# Exploring substitutions in a nanobody against ribosomal protein bL28

The target is large ribosomal subunit protein bL28 from Maricaulis maris.

Target sequence: MARRCELTGTGVLTGNNVSHAQNKSRRRFLPNLCDVTLASEKLGRGFKLRVAAKALRSVDHVGGLDVYLLKARDEKLSDKALKIKRDLKKAMAA

Starting nanobody, numbered sequentially rather than by an antibody scheme: EVQLLESGGGEVQPGGSLRLSCAASGFTFSDSGMSWYRQAPGKQREWVSVINSRGGTAYAESVKGRFTISRDNAKNTLYLQMSSLRAEDTAVYYCAKNQYGYLVGIAEYWGQGTLVTVKP

In silico complex, binder last:
Amino acid sequence: MARRCELTGTGVLTGNNVSHAQNKSRRRFLPNLCDVTLASEKLGRGFKLRVAAKALRSVDHVGGLDVYLLKARDEKLSDKALKIKRDLKKAMAA
Amino acid sequence: EVQLLESGGGEVQPGGSLRLSCAASGFTFSDSGMSWYRQAPGKQREWVSVINSRGGTAYAESVKGRFTISRDNAKNTLYLQMSSLRAEDTAVYYCAKNQYGYLVGIAEYWGQGTLVTVKP
């Protein structure tokens, strides 16, 4: 499956995680992934990412991409998000 | 209903400056993240800058250091101060209301655009 949230790395609901929906004869039920640009205030730039709606709400709730990345455990982040986090930490240390 | 009206575009020489304005109505401006986008003829629309509801800003690398986004919440107006303009800055500039307060990239509403032409 190529449908992954580029922030959390979570695969889009494979294996019928939404199986509470009735009469699914094994079709994948895919939550909305949104193509968005998330801005890093510290890095001063935007990042074009395909992100699950739940992850977008989390980013907005905590106050932005920088705060989200610094609070998240590395194992909960996609490879793309980890690269941004490393760049963010590097910018903060300079 | 949300309305966004850009103004301030025009022709300038390379190295020149312009200030774009966007009059906003139909939503709580002070709670919203706002963005500028641009689209050059024959090109895809690209993000230029964002200002969040708390005043934090970010810029595309191509404009960083030359453009300044700002807002006046009392006047419900978004601004883009453009300096050191180059031919590649020629585009229609759009004001956009973001779907979320800190997020860029899901513009819910767009203005009609204002043309900036930097003469070669």

All structures and binding outcomes described here are computed predictions, not measurements.

## Candidate 1: N98G, G101D and Y102V

These three CDR3 substitutions leave predicted binding about level with the starting design, which remains the reference. In that design, binder N98 has no steady contact, G101 hydrogen-bonds through its backbone to target D60, and Y102 rests against target loop residues G63 and G64. The altered nanobody cannot be placed with confidence, so the contacts do not explain the tie.

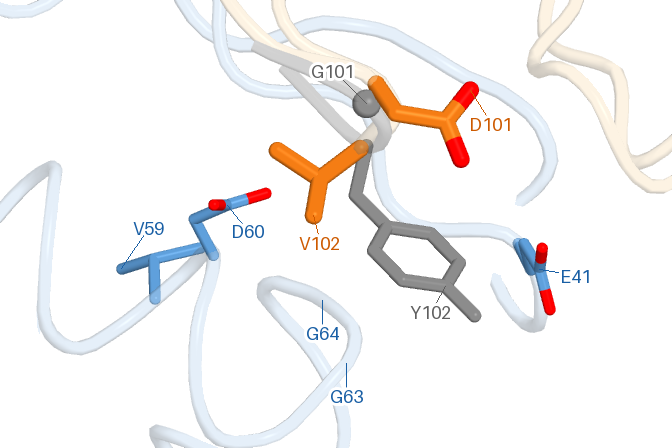
Y102V and G101D, with old side chains in gray, new ones in orange, and target E41, V59, D60, G63 and G64 in blue. In every panel, a dashed line is a polar contact in that particular model; the text goes by what most predictions agree on, which may be fewer bonds.

## Candidate 2: Y102S, V104I and G105S

This CDR3 combination comes out ahead in the prediction. Where the tyrosine lay against target G63 and G64, binder S102 hydrogen-bonds to D60 on a target helix. Binder V104 touched target T37 and A39 and made a backbone hydrogen bond with T37, whereas I104 packs against L38, V59 and D60. Binder S105 keeps the glycine's backbone bond to T37 and adds packing there.

A hydroxyl suits an aspartate partner, and the larger isoleucine plausibly fills hydrophobic space between the target's strand and helix. No single substitution can take the credit, and all three pass into the new reference.

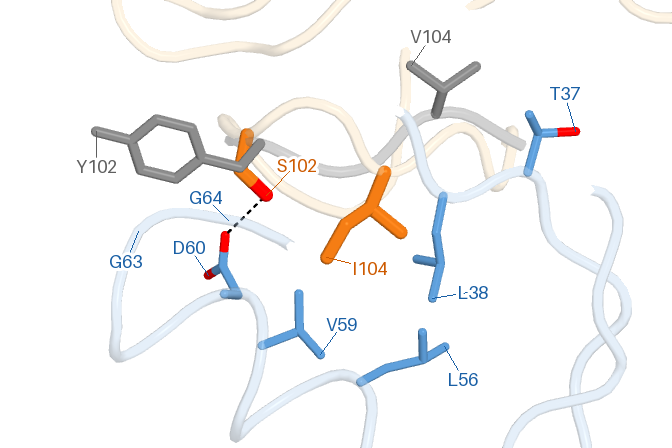
V104I and Y102S with target T37, L38, V59, D60, G63 and G64.

## Candidate 3: Y100W

Predicted binding is weaker with Y100W in CDR3. The reference tyrosine lies across target helix residues L56, R57 and D60, but the tryptophan variant has no reliable placement. Although both residues are aromatic, the larger double ring may fit this surface less well. Tyrosine stays.

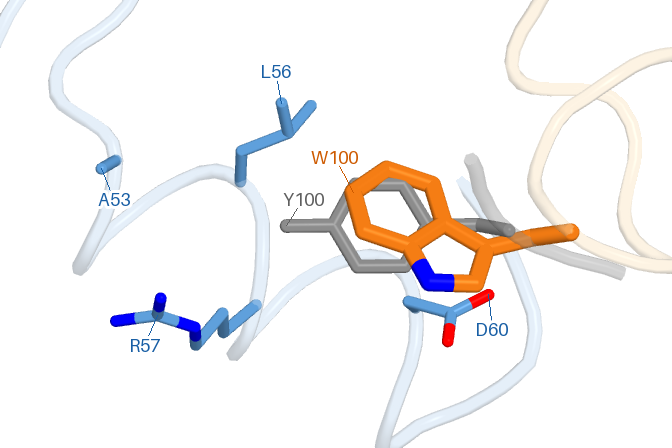
Y100W beside target A53, L56, R57 and D60.

## Candidate 4: I104R

The calculation strongly disfavors I104R. In the reference, this CDR3 isoleucine sits against target L38, V59 and D60. Arginine might seem a natural partner for the aspartate, yet no dependable bound arrangement emerges. Placing a long, charged side chain against leucine and valine probably costs more than a salt bridge could repay, and the substitution is dropped.

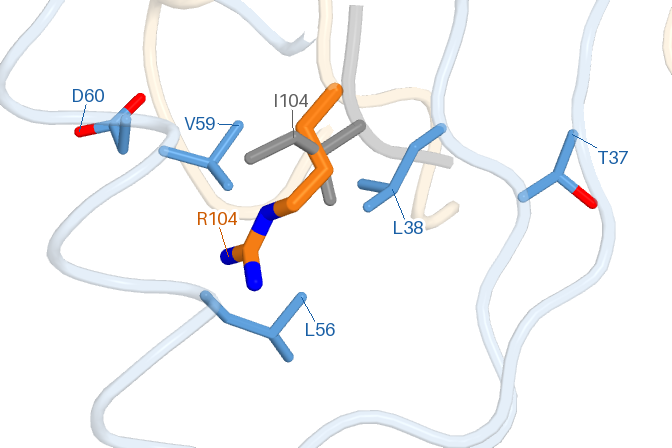
I104R among target T37, L38, L56, V59 and D60.

## Candidate 5: A58T

With A58T in CDR2, the nanobody is predicted to bind far worse. Alanine packs against R45 on a target strand, while the threonine's contacts are uncertain. Threonine branches close to the backbone and brings a hydroxyl, either of which could be awkward in a space suited to a methyl group. The reference keeps alanine.

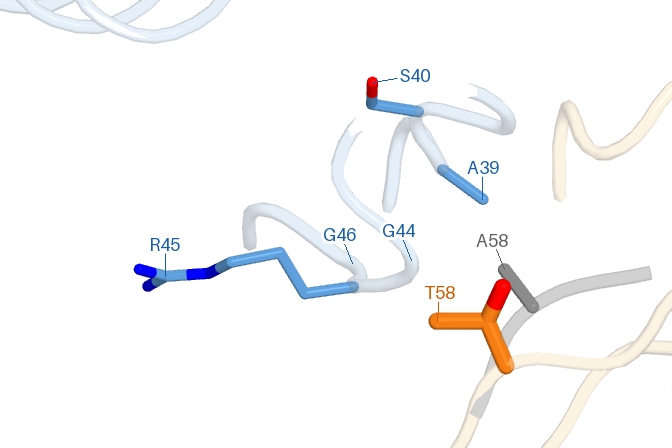
A58T near target A39, S40, G44, R45 and G46.

## Candidate 6: Y100G

Y100G comes out far behind in the prediction and is set aside. It removes the CDR3 ring that covers target L56, R57 and D60, and the complex is no longer modelled with confidence. Glycine offers no side chain for packing and makes a loop more flexible, so both effects may contribute.

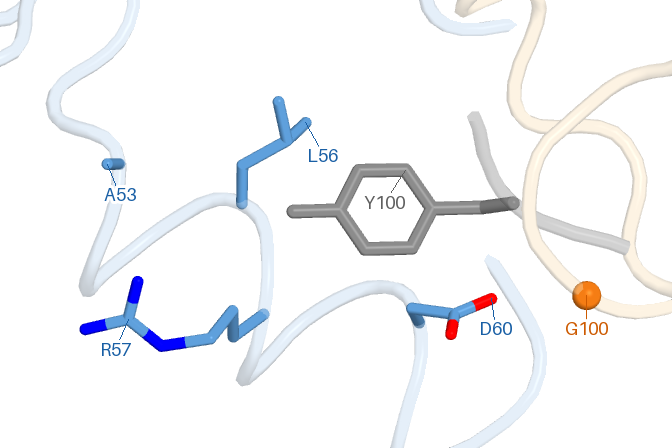
Y100G with target A53, L56, R57 and D60.

## Candidate 7: Q99K, L103S and S105D

Together, these CDR3 substitutions make predicted binding much weaker. Binder Q99 has no consistent partner, but L103 packs against target A39 and E41, and S105 against T37. L103 and S105 also form backbone hydrogen bonds with A39 and T37, respectively, aligning the loop with the target strand.

The variant's position is unresolved. Losing leucine's nonpolar bulk or adding charge beside the strand could disturb this pairing, but the effects cannot be separated. None of the three is kept.

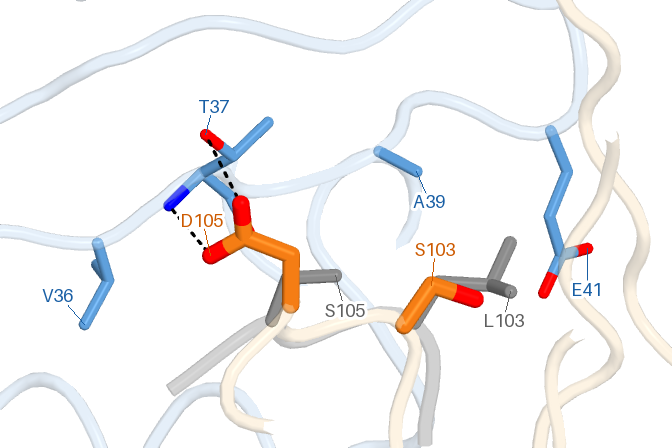
L103S and S105D alongside target V36, T37, A39 and E41.

## Candidate 8: S105E

On its own, S105E is heavily disfavored by the calculation. The serine fits against target T37 while their backbones hydrogen-bond, and glutamate yields no trustworthy structure to compare. Both glycine and serine support that bond, which suggests that this CDR3 position suits a small, uncharged residue. The aspartate in candidate 7 is consistent with that reading. Serine remains.

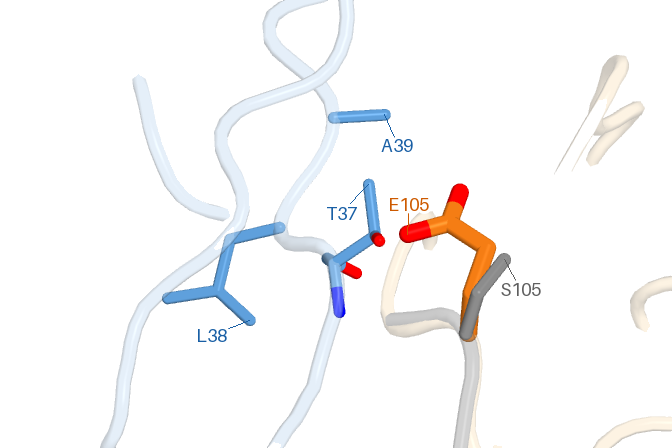
S105E next to target T37, L38 and A39.

## Candidate 9: I104Y

The I104Y variant is predicted to bind far worse, so isoleucine is retained. Its packing against target L38, V59 and D60 gives way to an uncertain placement. Taken with the arginine result, this suggests that the site prefers a compact aliphatic group and has little room for a long or polar-tipped one.

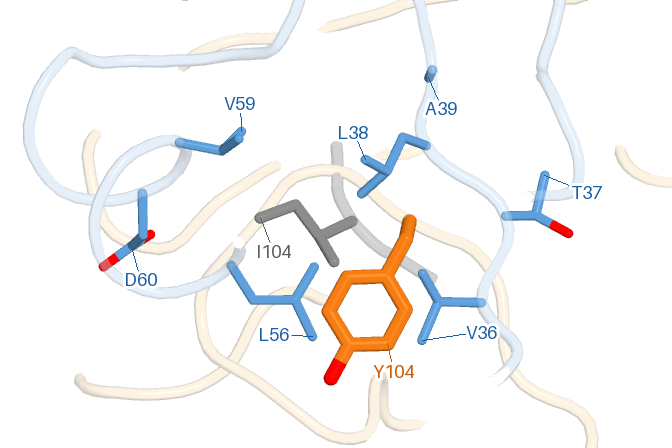
I104Y amid target T37, L38, A39, L56, V59 and D60.

## Candidate 10: N52S

N52S in CDR2 is favored by the calculation and joins the reference. Binder N52 hydrogen-bonded to target E41 in the starting design, but by this stage it has no steady contact, and serine makes none either. The contacts therefore do not explain the gain, although an indirect effect on loop shape is possible.

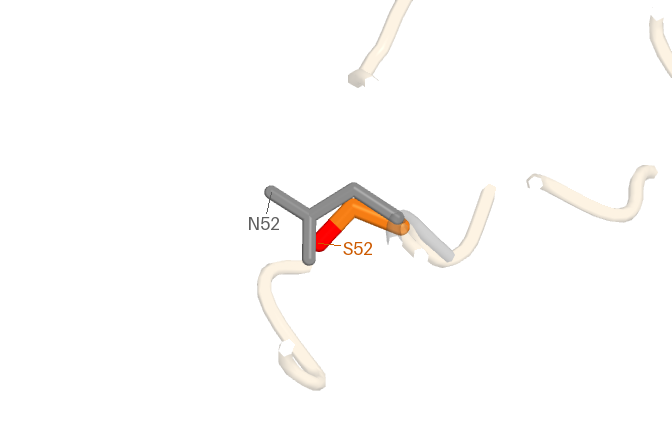
N52S, with no target residue close enough to be drawn.

## Candidate 11: V50F

Predicted binding is much weaker after V50F. This CDR2 valine only grazes target A39, and the phenylalanine variant cannot be positioned reliably. A light contact need not mean that there is a cavity to fill: the ring may crowd the target or the nanobody's own CDR3. Valine stays.

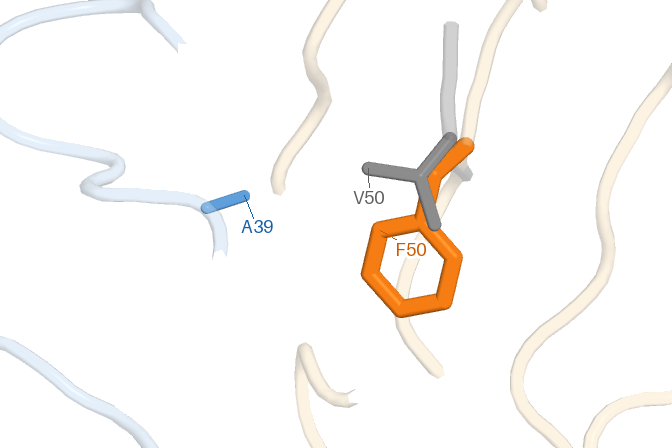
V50F near target A39.

## Candidate 12: Y100N

Y100N falls far behind the reference in the prediction and is discarded. The tyrosine here rests on target L56 and D60, while asparagine leaves the binding geometry undefined. Since glycine is also very costly and tryptophan less so, a broad aromatic surface seems to matter at this CDR3 position, with tyrosine the best fit of those tried.

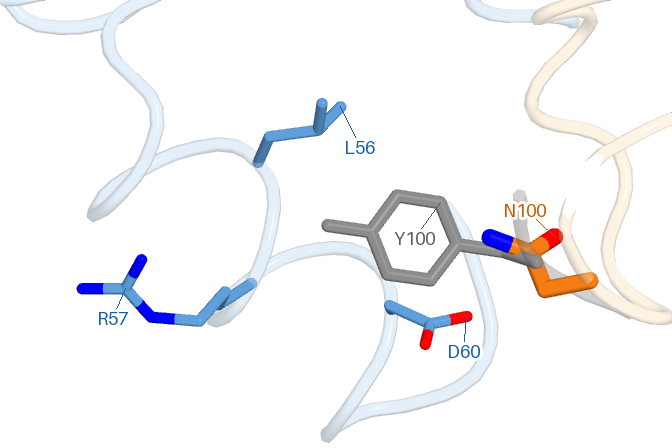
Y100N beside target L56, R57 and D60.

## Candidate 13: V50Y, Y100N and S102Y

The calculation strongly disfavors this trio, and the reference is unchanged. The substitutions replace binder V50, which brushes target A39; Y100, which covers target L56 and D60; and S102, which hydrogen-bonds to D60. No new contacts can be assigned with confidence. Y100N alone already causes a large predicted loss, so the result says little about either new tyrosine.

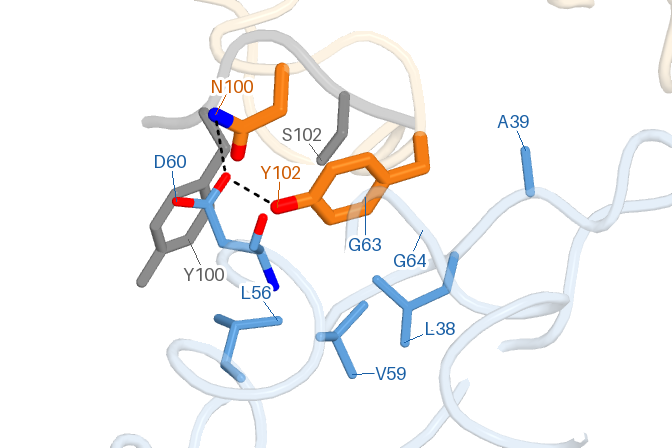
S102Y and Y100N with target L38, A39, L56, V59, D60, G63 and G64.

## Candidate 14: G56R, A58Y and I106F

This combination is predicted to bind far worse and is not carried forward. In the reference's CDR2, G56 lightly touches target E41 and A58 meets target R45. In CDR3, I106 packs against target strand residues C34 and V36. All three substitutions add bulk, so crowding is plausible, but without a dependable structure it cannot be traced to any one of them.

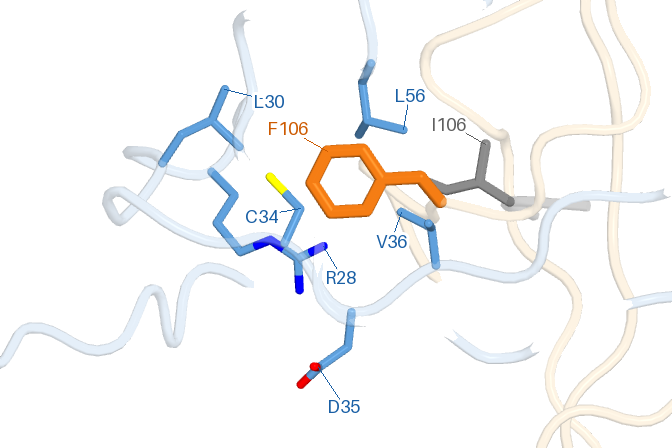
I106F among target R28, L30, C34, D35, V36 and L56.

## Candidate 15: I106V

I106V comes out behind in the prediction. Isoleucine reaches both C34 and V36 on the target, whereas valine, one carbon smaller, reaches only V36. The lost hydrophobic contact probably accounts for the decline, illustrating how even a conservative substitution can matter. The reference keeps isoleucine.

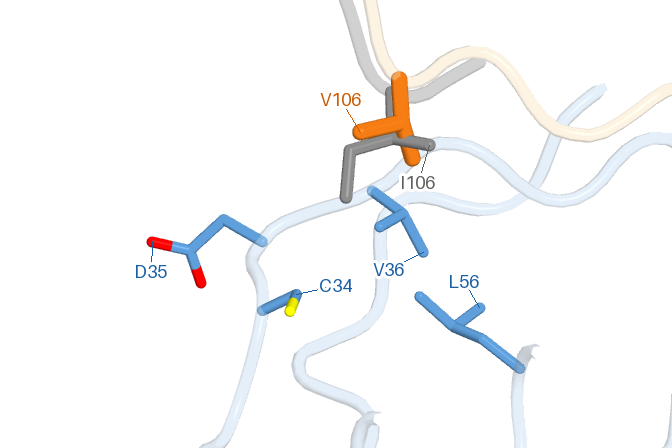
I106V with target C34, D35, V36 and L56.

## Candidate 16: G101Q

Predicted binding is stronger with G101Q, which becomes part of the reference. The CDR3 glycine only skims target D60, but glutamine hydrogen-bonds to it through the backbone, and neighboring binder S102 gains a backbone bond to D60 as well. Because these bonds use the binder's main chain, glutamine may act by holding the loop in a suitable shape more firmly than flexible glycine does.

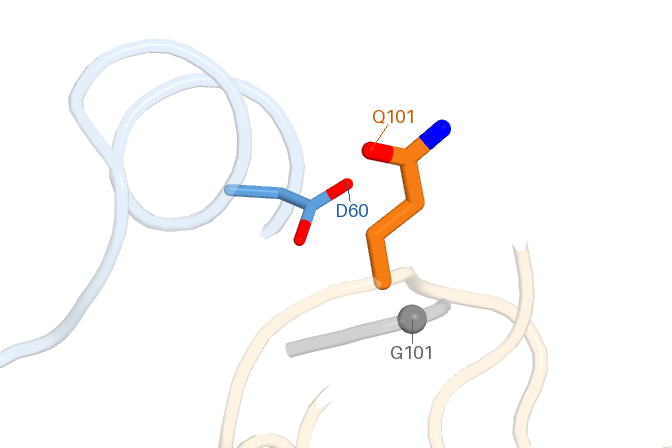
G101Q beside target D60.

## Candidate 17: A58D

A58D is sharply disfavored by the calculation, and alanine stays. In the reference it makes glancing contact with target A39, S40, G44 and R45. Aspartate could in principle pair with that arginine, but no convincing complex is predicted. As with threonine, and the tyrosine in candidate 14, the site may simply be too tight for a larger group.

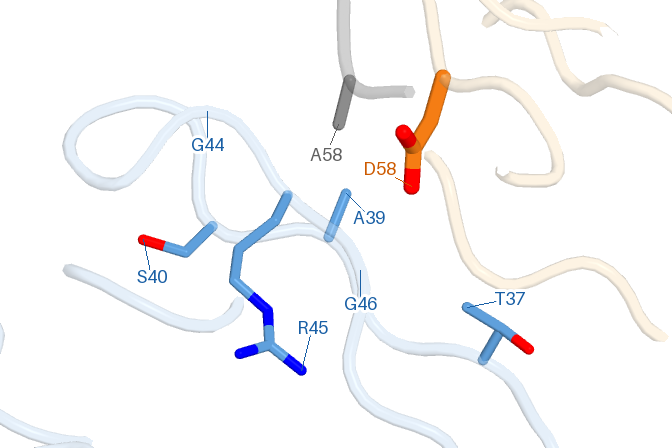
A58D near target T37, A39, S40, G44, R45 and G46.

## The design carrying N52S, G101Q, Y102S, V104I and G105S

Candidate 16 is the best design overall. It is predicted to bind far better than the starting nanobody, and its interface is modelled with confidence.

Final sequence: EVQLLESGGGEVQPGGSLRLSCAASGFTFSDSGMSWYRQAPGKQREWVSVISSRGGTAYAESVKGRFTISRDNAKNTLYLQMSSLRAEDTAVYYCAKNQYQSLISIAEYWGQGTLVTVKP

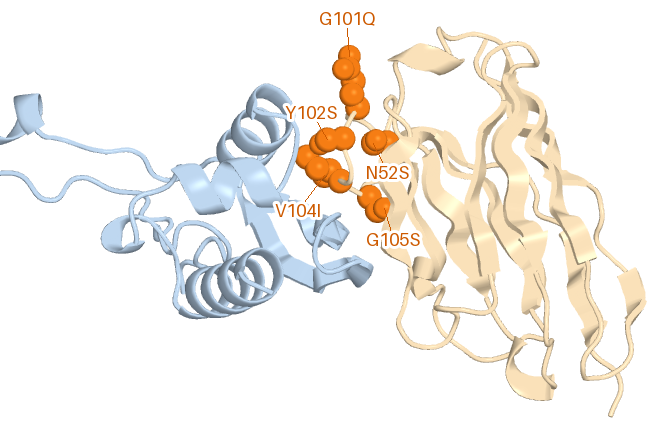
The whole final complex, with the target in pale blue, the binder in pale orange, and side chains that differ from the start as orange spheres.

## What the predictions favor against bL28

The predictions favor a CDR3 that pairs with the target strand while covering the nearby helix. Along the strand, binder L103 and S105 make backbone hydrogen bonds to target A39 and T37, and position 105 appears to need a small, uncharged side chain. Aliphatic residues supply the packing: binder L103 against target A39 and E41, I104 against L38, V59 and D60, and I106 against C34 and V36.

On the helix, the preferred arrangement is a tyrosine at binder position 100 lying over target L56, R57 and D60, followed by Q101 and S102 hydrogen-bonding to D60. The nanobody framework adds support, with W47 against target T37 and G46, and K64 bonded to the backbone of target G44, though neither position is varied here. In CDR2, the calculation prefers the modest side chains of V50, S52 and A58.

The changes to avoid, according to the predictions, are adding bulk at binder position 50 or 58, replacing Y100, putting arginine or tyrosine at 104, introducing an acidic residue at 105, and shortening I106. A nearby opposite charge on the target is not, by itself, a good reason to give up a compact nonpolar side chain.